Target, an ATP-binding cassette domain-containing protein from Acidianus infernus (possibly just one domain): MLYYVPQKVSELTAYEFVLTARRPYVDFDYSKEDRKIALDALKEVGMLQFKDRLLTELSGGQLQKIYIARALASGANVLLFDEPTSNLDPKASSEVMRLLKRIGLYTNKAIIISIHGLTLAYRYSDIRTKNYGNRQD

Starting binder, a 119-residue nanobody: QVQLQESGGGLVQAGGSLRLSCAASGSTSNIKVMGWYRQAPGKLRELVAAILNSSFISYADSVKGRFTISRDNAKNTVYLQMNSLKAEDTAVYYCNADKELGDRDYDYWGQGTQVTVSS

Structure prediction before any mutation:
């Protein structure tokens, strides 16, 4: 098992970076399923067409979507985002927030977001009847 | 702008199987999530299953292991394979799609298809 040292991170593609989220599940090499999960995570955040793009070539909003894709591919049930839109323009910020909401509501994951010191939470139980908004449970 | 057409409902004996289909038509390019909800008489509508893609799927606890959701993106169609059906699965099943249009999310619903499980 090979782990990239920090100096080589700047040479990772979006796909390679997202795939590293599967490392805790790997005995020898990434499986076909690990690779599928990484690609599906990229597709979910709207970044599949950029899978071979280096991380250094992405805009701030695109890079944020890649971090979200990596978190999604990790299989973790609770995801924490600290000020995920603080350095983004309004359009990119809106896209990131809608994405985080969709993931939290529809993937059985808890998404906890800090924005301007306030905490938002999105959970699967909030969509059971579709009678909710930005609720904290 | 999105129309959802369910099919595959009907009467089935307990332990049997049904496959529901829902085809989306119209402005389908930004459909982010498709899913199935159900409502039994006198009860609130509840989520059964939702799919973003084949790697990211959610099920209600009451149907896990018995129901399988899948999505054919080329046909803009979502399926619900329902196995080992129980009387408590009797309900109207609604197809749902969440579409993103600009900075807003829009919910679209089918008219529903009746599933009745006899004992």
């Amino acid at each position: 098992m090979l782990y990239y040292v920090p100096q080589k991170v700047s040479e990772l593609t979006a796909y390679e970076f997202v795939l590293t989220a599967r490392r805790p599940y790997v005995d020898f090499d990434y499986s076909k399923e690990d690779r599928k999960i990484a690609l599906d995570a990229l597709k979910e955040v709207g970044m599949l067409q950029f899978k071979d793009r280096l991380l250094t070539e992405l805009s701030g909003g695109q890079l944020q979507k890649i971090y979200i894709a990596r978190a999604l591919a990790s299989g973790a049930n609770v995801l924490l985002f600290d000020e995920p839109t603080s350095n983004l323009d309004p359009k990119a910020s809106s896209e990131v927030m809608r994405l985080l909401k969709r993931i939290g509501l529809y993937t059985n994951k808890a998404i906890i977001i800090s924005i301007h010191g306030l905490t938002l939470a999105y959970r699967y139980s909030d969509i059971r009847t579709k009678n909710y908004g930005n609720r904290q449970d | 702008q999105v129309q959802l057409q369910e099919s595959g409902g009907g009467l089935v004996q307990a332990g049997g199987s049904l496959r529901l289909s829902c085809a989306a038509s119209g402005s389908t390019s930004n459909i982010k999530v498709m899913g199935w909800y159900r409502q039994a008489p006198g009860k609130l509508r509840e989520l059964v299953a939702a799919i973003l893609n084949s790697s990211f799927i959610s099920y209600a606890d009451s149907v896990k292991g018995r129901f399988t959701i899948s999505r054919d993106n080329a046909k803009n169609t979502v399926y619900l394979q329902m196995n080992s059906l129980k009387a408590e699965d009797t309900a109207v099943y609604y197809c749902n799609a969440d579409k993103e249009l600009g900075d807003r999310d829009y919910d679209y619903w089918g008219q529903g298809t009746q599933v009745t499980v006899s004992s």

The site spanned two helical stretches of the target and a loop. The binder's CDR2 lay against target K36, D40 and E44, CDR1 and CDR3 met target R98, R102 and Y106, and the framework and CDR3 reached target loop residues I127 to K130. Numbering is sequential along each chain, not by an antibody scheme.

Every structure and binding outcome here was computed, not measured. Mutations were all in the binder, and each mutant was built on and compared with the reference, the best design up to then.

## Mutant 1

E100Q + D105L had lower predicted affinity. Binder E100 in CDR3 had formed a salt bridge with target R98, while binder D105 had no lasting contact. The mutant could not be placed reliably. Removing two acids near a basic helix plausibly hurt, but their effects were not separated.

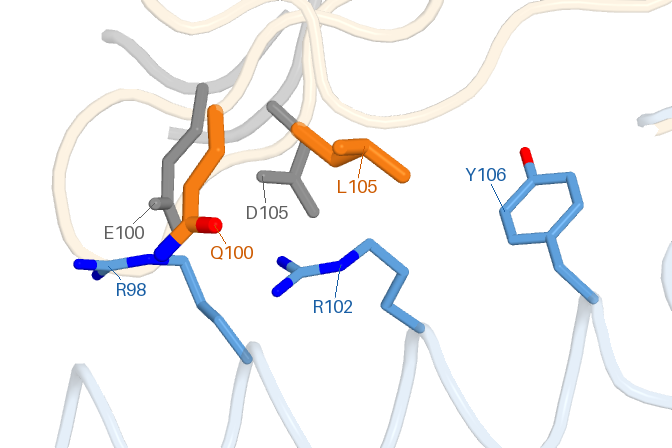
E100Q + D105L laid onto the reference pose near target R98, R102 and Y106, with old side chains gray, new ones orange and target residues blue. The close-ups each come from a single predicted structure, whose polar contacts are dashed; some don't hold up in repeat predictions, and the text doesn't count them.

## Mutant 2

With N53R + D107S, computed binding went down. Binder N53 in CDR2 had hydrogen-bonded to the backbone of target D40, and binder D107 in CDR3 had paired with target K130. No dependable pose emerged. Either the long arginine or the missing acid could have been responsible.

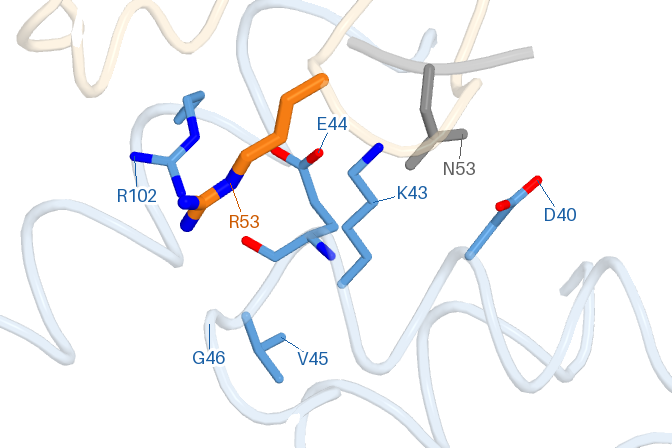
N53R laid onto the reference pose near target D40, K43 and E44.

## Mutant 3

S55T was predicted to bind worse. Binder S55 had hydrogen-bonded to target K36 and D40 and rested against target I37. Threonine keeps the hydroxyl, so its branching may have fitted poorly here, but the mutant's position was too uncertain to tell.

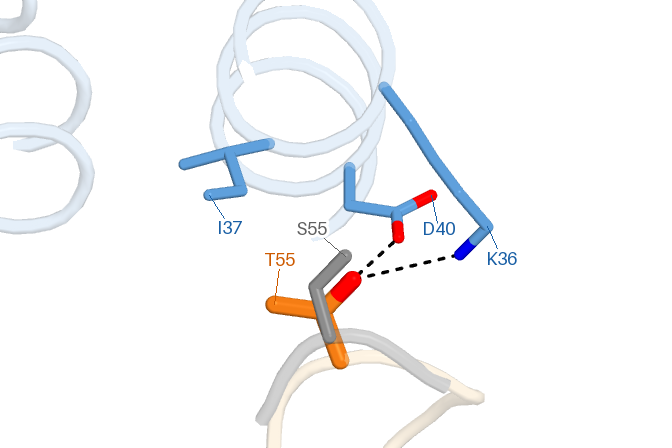
S55T with target K36, I37 and D40.

## Mutant 4

N96Q reduced predicted binding. Binder N96, at the base of CDR3, had hydrogen-bonded to target K130, and the mutant had no clear binding mode. Glutamine carries the same amide one carbon farther out, which suggested that reach mattered.

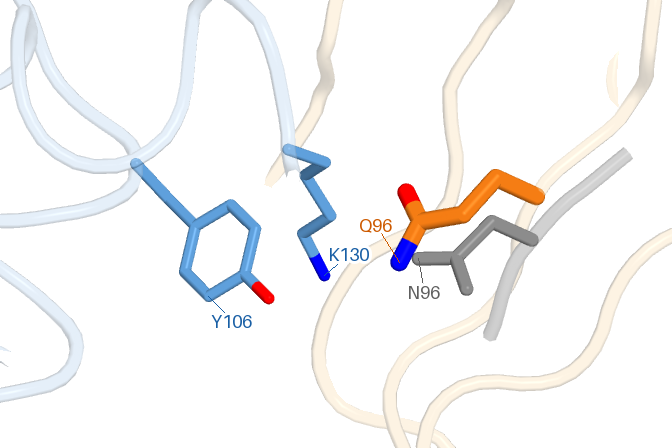
N96Q with target Y106 and K130.

## Mutant 5

D98Y + Y108E gave a predicted gain and became the reference. Binder D98 had hydrogen-bonded to target Y106 and paired with target K130. The tyrosine instead lay against target R102 and Y106, suitable partners for an aromatic ring. Binder position 108 had no stable contact either way, though its contribution was not isolated.

The nanobody also shifted. Binder Y37 and L47 lost their hydrogen bonds to the target loop's backbone, while binder E100 gained a salt bridge with target R102.

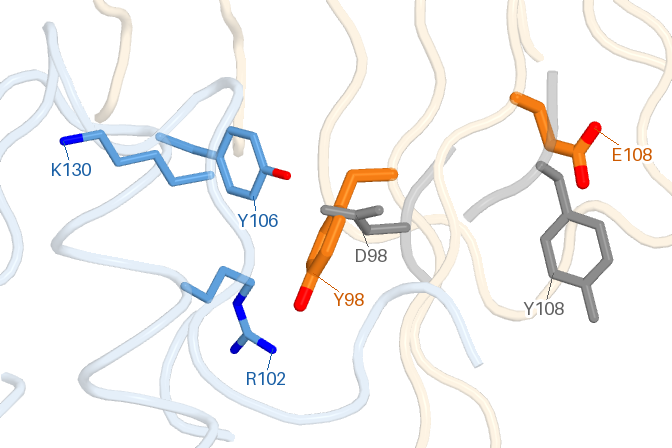
D98Y + Y108E with target R102, Y106 and K130.

## Mutant 6

Predicted affinity was higher with D103R, which was carried forward. Both residues used their backbone to hydrogen-bond to target R98, so the benefit was probably indirect. CDR3 may have settled differently, since binder G102 gained a backbone hydrogen bond and binder D105 a salt bridge, both to target R98.

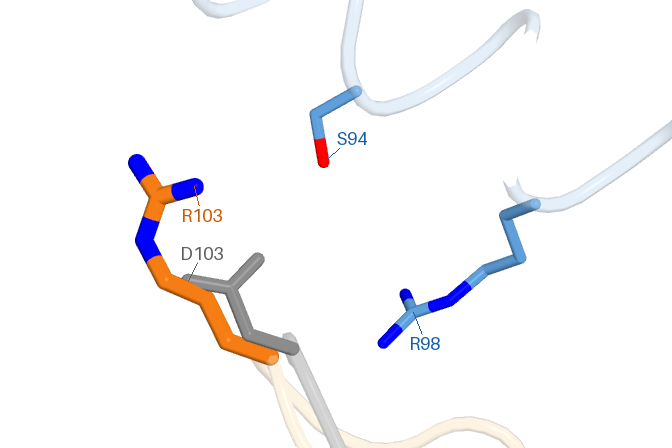
D103R with target S94 and R98.

## Mutant 7

L52F + Y106N + D107N improved predicted binding and became the reference. Binder F52 kept the leucine's contacts with target E44, Y106 and T107, and its larger ring also reached target R102. Binder N107 traded a salt bridge with target R128 for a hydrogen bond to target Y106 and contact with target I127. Binder position 106 still had no regular partner.

The pose moved, letting binder N96 hydrogen-bond to target Y106 and binder Y37 to the backbone of target L105. Closer enclosure of the target's tyrosine may explain the gain, which belonged to the mutations jointly.

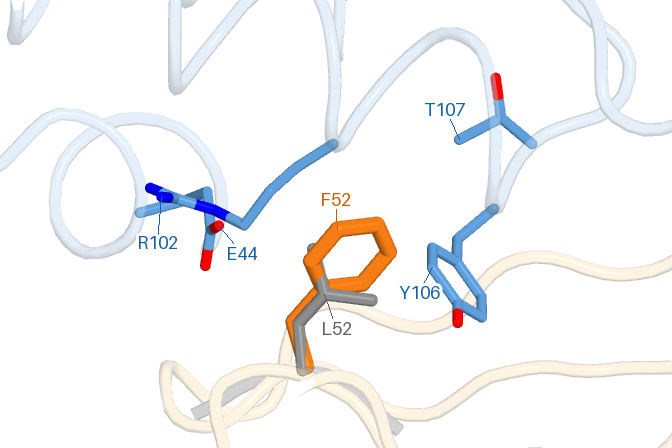
L52F with target E44, R102, Y106 and T107.

## Mutant 8

F52N + A97P + Y98L was predicted to bind far worse. Binder F52 and Y98 had both pressed against target R102 and Y106, while binder A97 only grazed target Y106. The complex could not be modelled convincingly. Losing both rings was a likely cause, although proline could also have distorted CDR3.

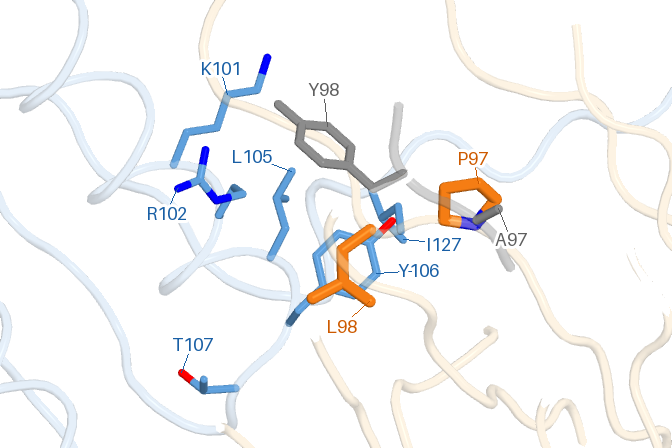
Y98L and A97P laid onto the reference pose near target R102, L105 and Y106.

## Mutant 9

Computed binding fell sharply with F52L + S54E. Back as leucine, binder position 52 no longer reached target R102. Binder S54 had touched target K43 and hydrogen-bonded to target E44, whereas the glutamate paired with target K36.

The nanobody moved, and binder L47 left target Y106 and T107. The new salt bridge apparently did not compensate, but neither mutation was tested alone.

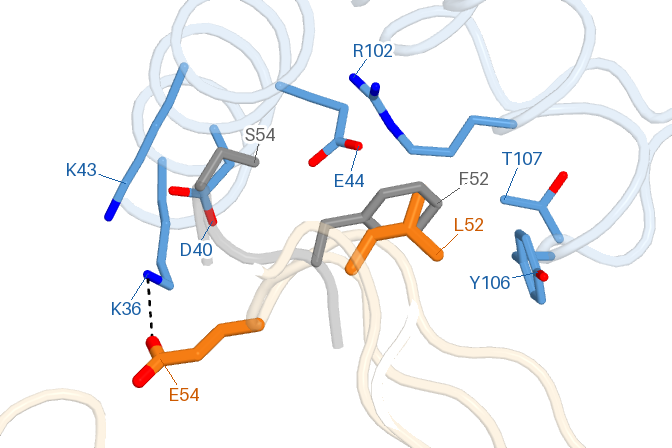
F52L + S54E with target K36, K43, E44, R102 and Y106.

## Mutant 10

G102D caused a large predicted loss. Binder G102 had made a backbone hydrogen bond to target R98, which the aspartate only brushed despite its opposite charge. Binder S58 also lost its hydrogen bond to the backbone of target Y106. Other contacts appeared, including binder Y98 with target L105, so the contacts did not fully explain the size of the drop.

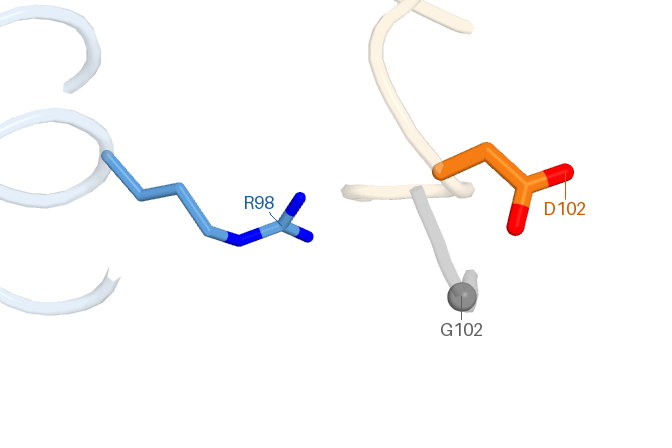
G102D with target R98.

## Mutant 11

D105S had much lower predicted affinity. In this reference, binder D105 formed a salt bridge with target K101, and serine held no consistent contact. The pose changed, breaking the hydrogen bond from binder Y37 to the backbone of target L105. The acid seemed to anchor CDR3 to the basic helix.

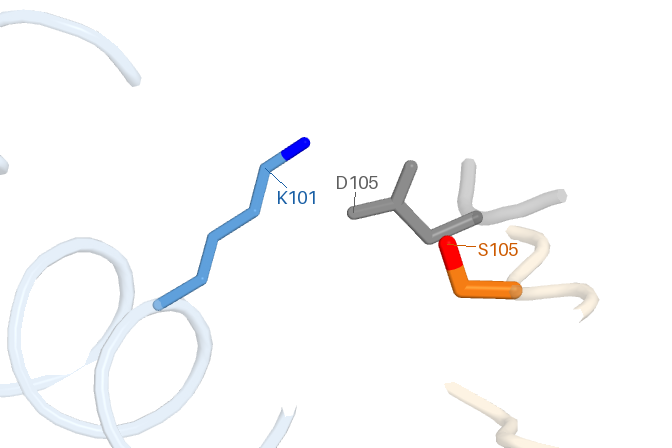
D105S with target K101.

## Mutant 12

With E100D + L101P + R104K, predicted binding was greatly reduced. Binder E100 had bridged target R98 and R102, while binder L101 and R104 only skimmed target R98. No trustworthy placement was found. Aspartate may have been too short, or proline may have bent the loop unfavorably.

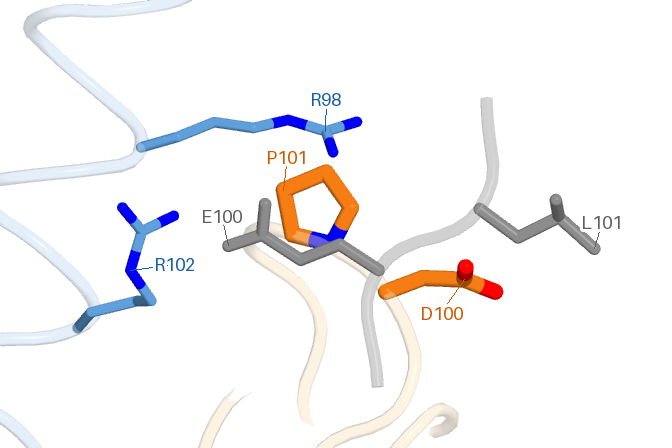
E100D and L101P laid onto the reference pose near target R98 and R102.

## Mutant 13

S55K + G102Q was predicted to bind much worse. By now binder S55 sat only loosely against target K36 and D40, and binder G102 bonded through its backbone to target R98. The mutant's pose was unresolved. Lysine may have been repelled by target K36 and K43, but replacing the glycine had already proved costly alone.

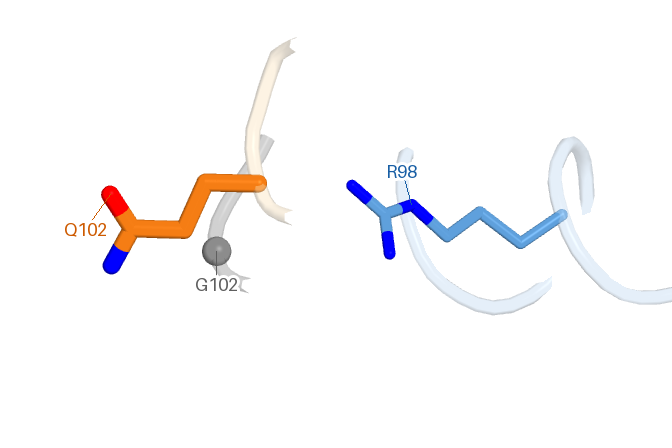
G102Q laid onto the reference pose near target R98.

## Mutant 14

Computed binding went down steeply for F52I + Y98W. Both original rings had covered target R102 and Y106, and the mutant gave no credible pose. Isoleucine lacks a flat face and tryptophan needs more room, so either could have spoiled the fit.

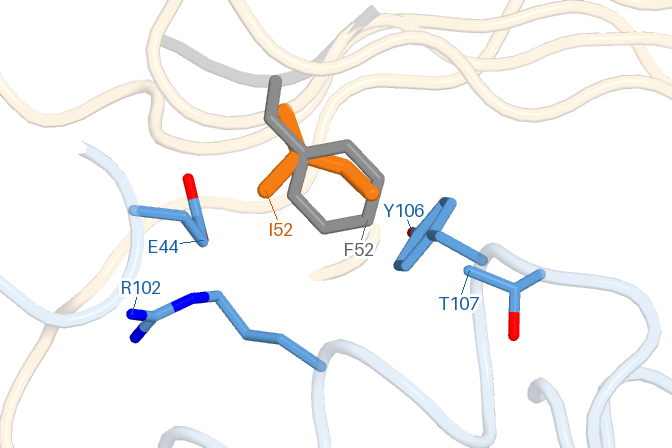
F52I laid onto the reference pose near target E44, R102, Y106 and T107.

## Mutant 15

K32W + V33Y + N107Q produced a large predicted loss. In CDR1, binder K32 had leaned on target R102 and binder V33 on target Y106, which also hydrogen-bonded to binder N107. All the replacements were larger, so crowding was plausible, but there was no reliable model to check.

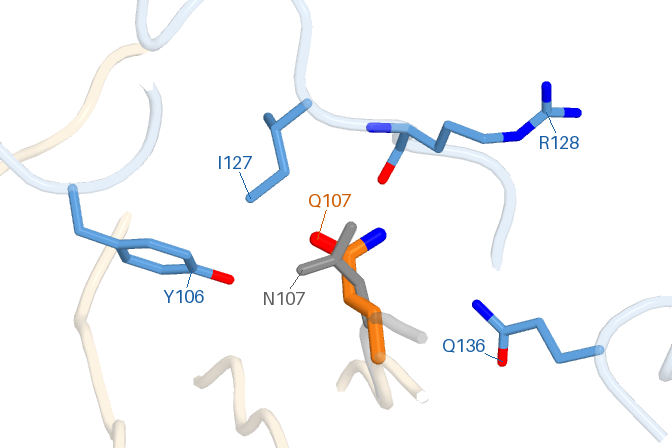
N107Q laid onto the reference pose near target Y106, I127 and R128.

## Mutant 16

S55D + G102D had higher predicted affinity and became the reference. Binder D55 replaced the serine's marginal contacts with a salt bridge to target K43. Binder D102 again made little contact with target R98. Binder Y37 gained a hydrogen bond to the backbone of target Y124, while binder E100 lost its pairing with target R98.

G102D alone had been far worse on the same reference, so S55D made the difference, probably by securing CDR2. S55D was never tried without G102D.

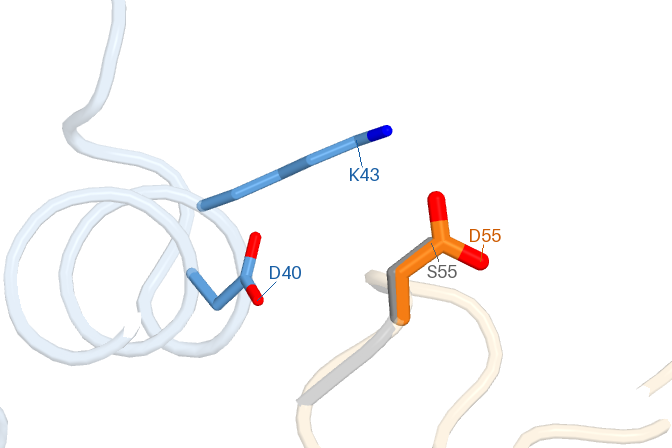
S55D with target D40 and K43.

## Mutant 17

Y59V + L101Y + D105S was predicted to bind worse. Binder position 59 hardly met target N108 either way, and binder Y101 lost the leucine's backbone hydrogen bond to target R98. Binder D105 had paired with target R98 and K101 and made a backbone hydrogen bond with target R128. Serine managed only a hydrogen bond to target K101.

Binder E100 and D102 picked up bonds to target R98, apparently without compensating. The loss agreed with D105S alone, though the other mutations may have contributed.

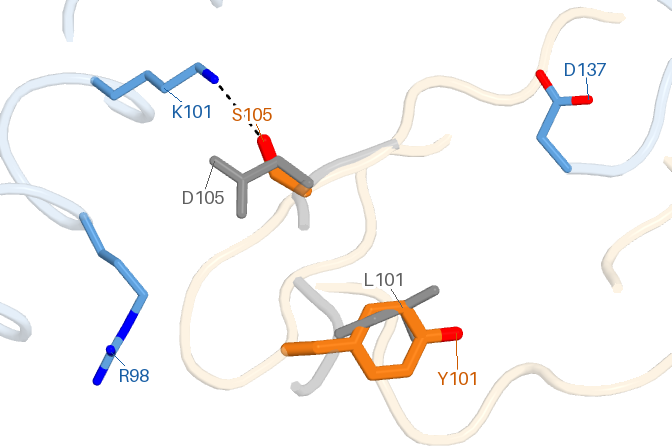
D105S and L101Y with target R98, K101 and D137.

## The resulting design

Mutant 16 was the best overall, with a confidently modelled interface and far better predicted binding than the start. It carried L52F + S55D + D98Y + G102D + D103R + Y106N + D107N + Y108E.

Final sequence: QVQLQESGGGLVQAGGSLRLSCAASGSTSNIKVMGWYRQAPGKLRELVAAIFNSDFISYADSVKGRFTISRDNAKNTVYLQMNSLKAEDTAVYYCNAYKELDRRDNNEWGQGTQVTVSS

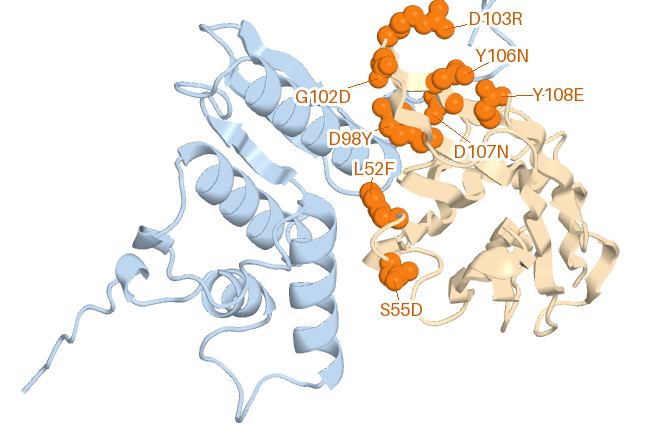
The whole final complex, with the target pale blue, the binder pale orange and side chains that differ from the start as orange spheres.

## What the target wanted

The predictions favored aromatic cover for target R102 and Y106, supplied by binder F52 and Y98, although neither was tested alone. Binder V33, Y37, L47 and N96 completed the surroundings of target Y106. Farther out, binder F56 lay on target A41 and L72, and binder W109 on the target loop at I127 to T129.

They also favored acids placed to reach the target's basic residues: binder D55 for target K43, binder E100 for target R102, and binder D105 for target R98 and K101. Charge alone was no guide, since arginine beat aspartate at binder position 103 and G102D worked only alongside S55D. Small polar residues suited binder positions 54 and 96, hydrogen-bonding to target E44 and Y106.

The predictions argued against removing the acid at binder position 105 or lengthening binder N96. More tentatively, since these came in combinations, they disfavored replacing binder F52 or Y98, enlarging the CDR1 contacts, putting lysine at binder position 55, and adding proline to CDR3.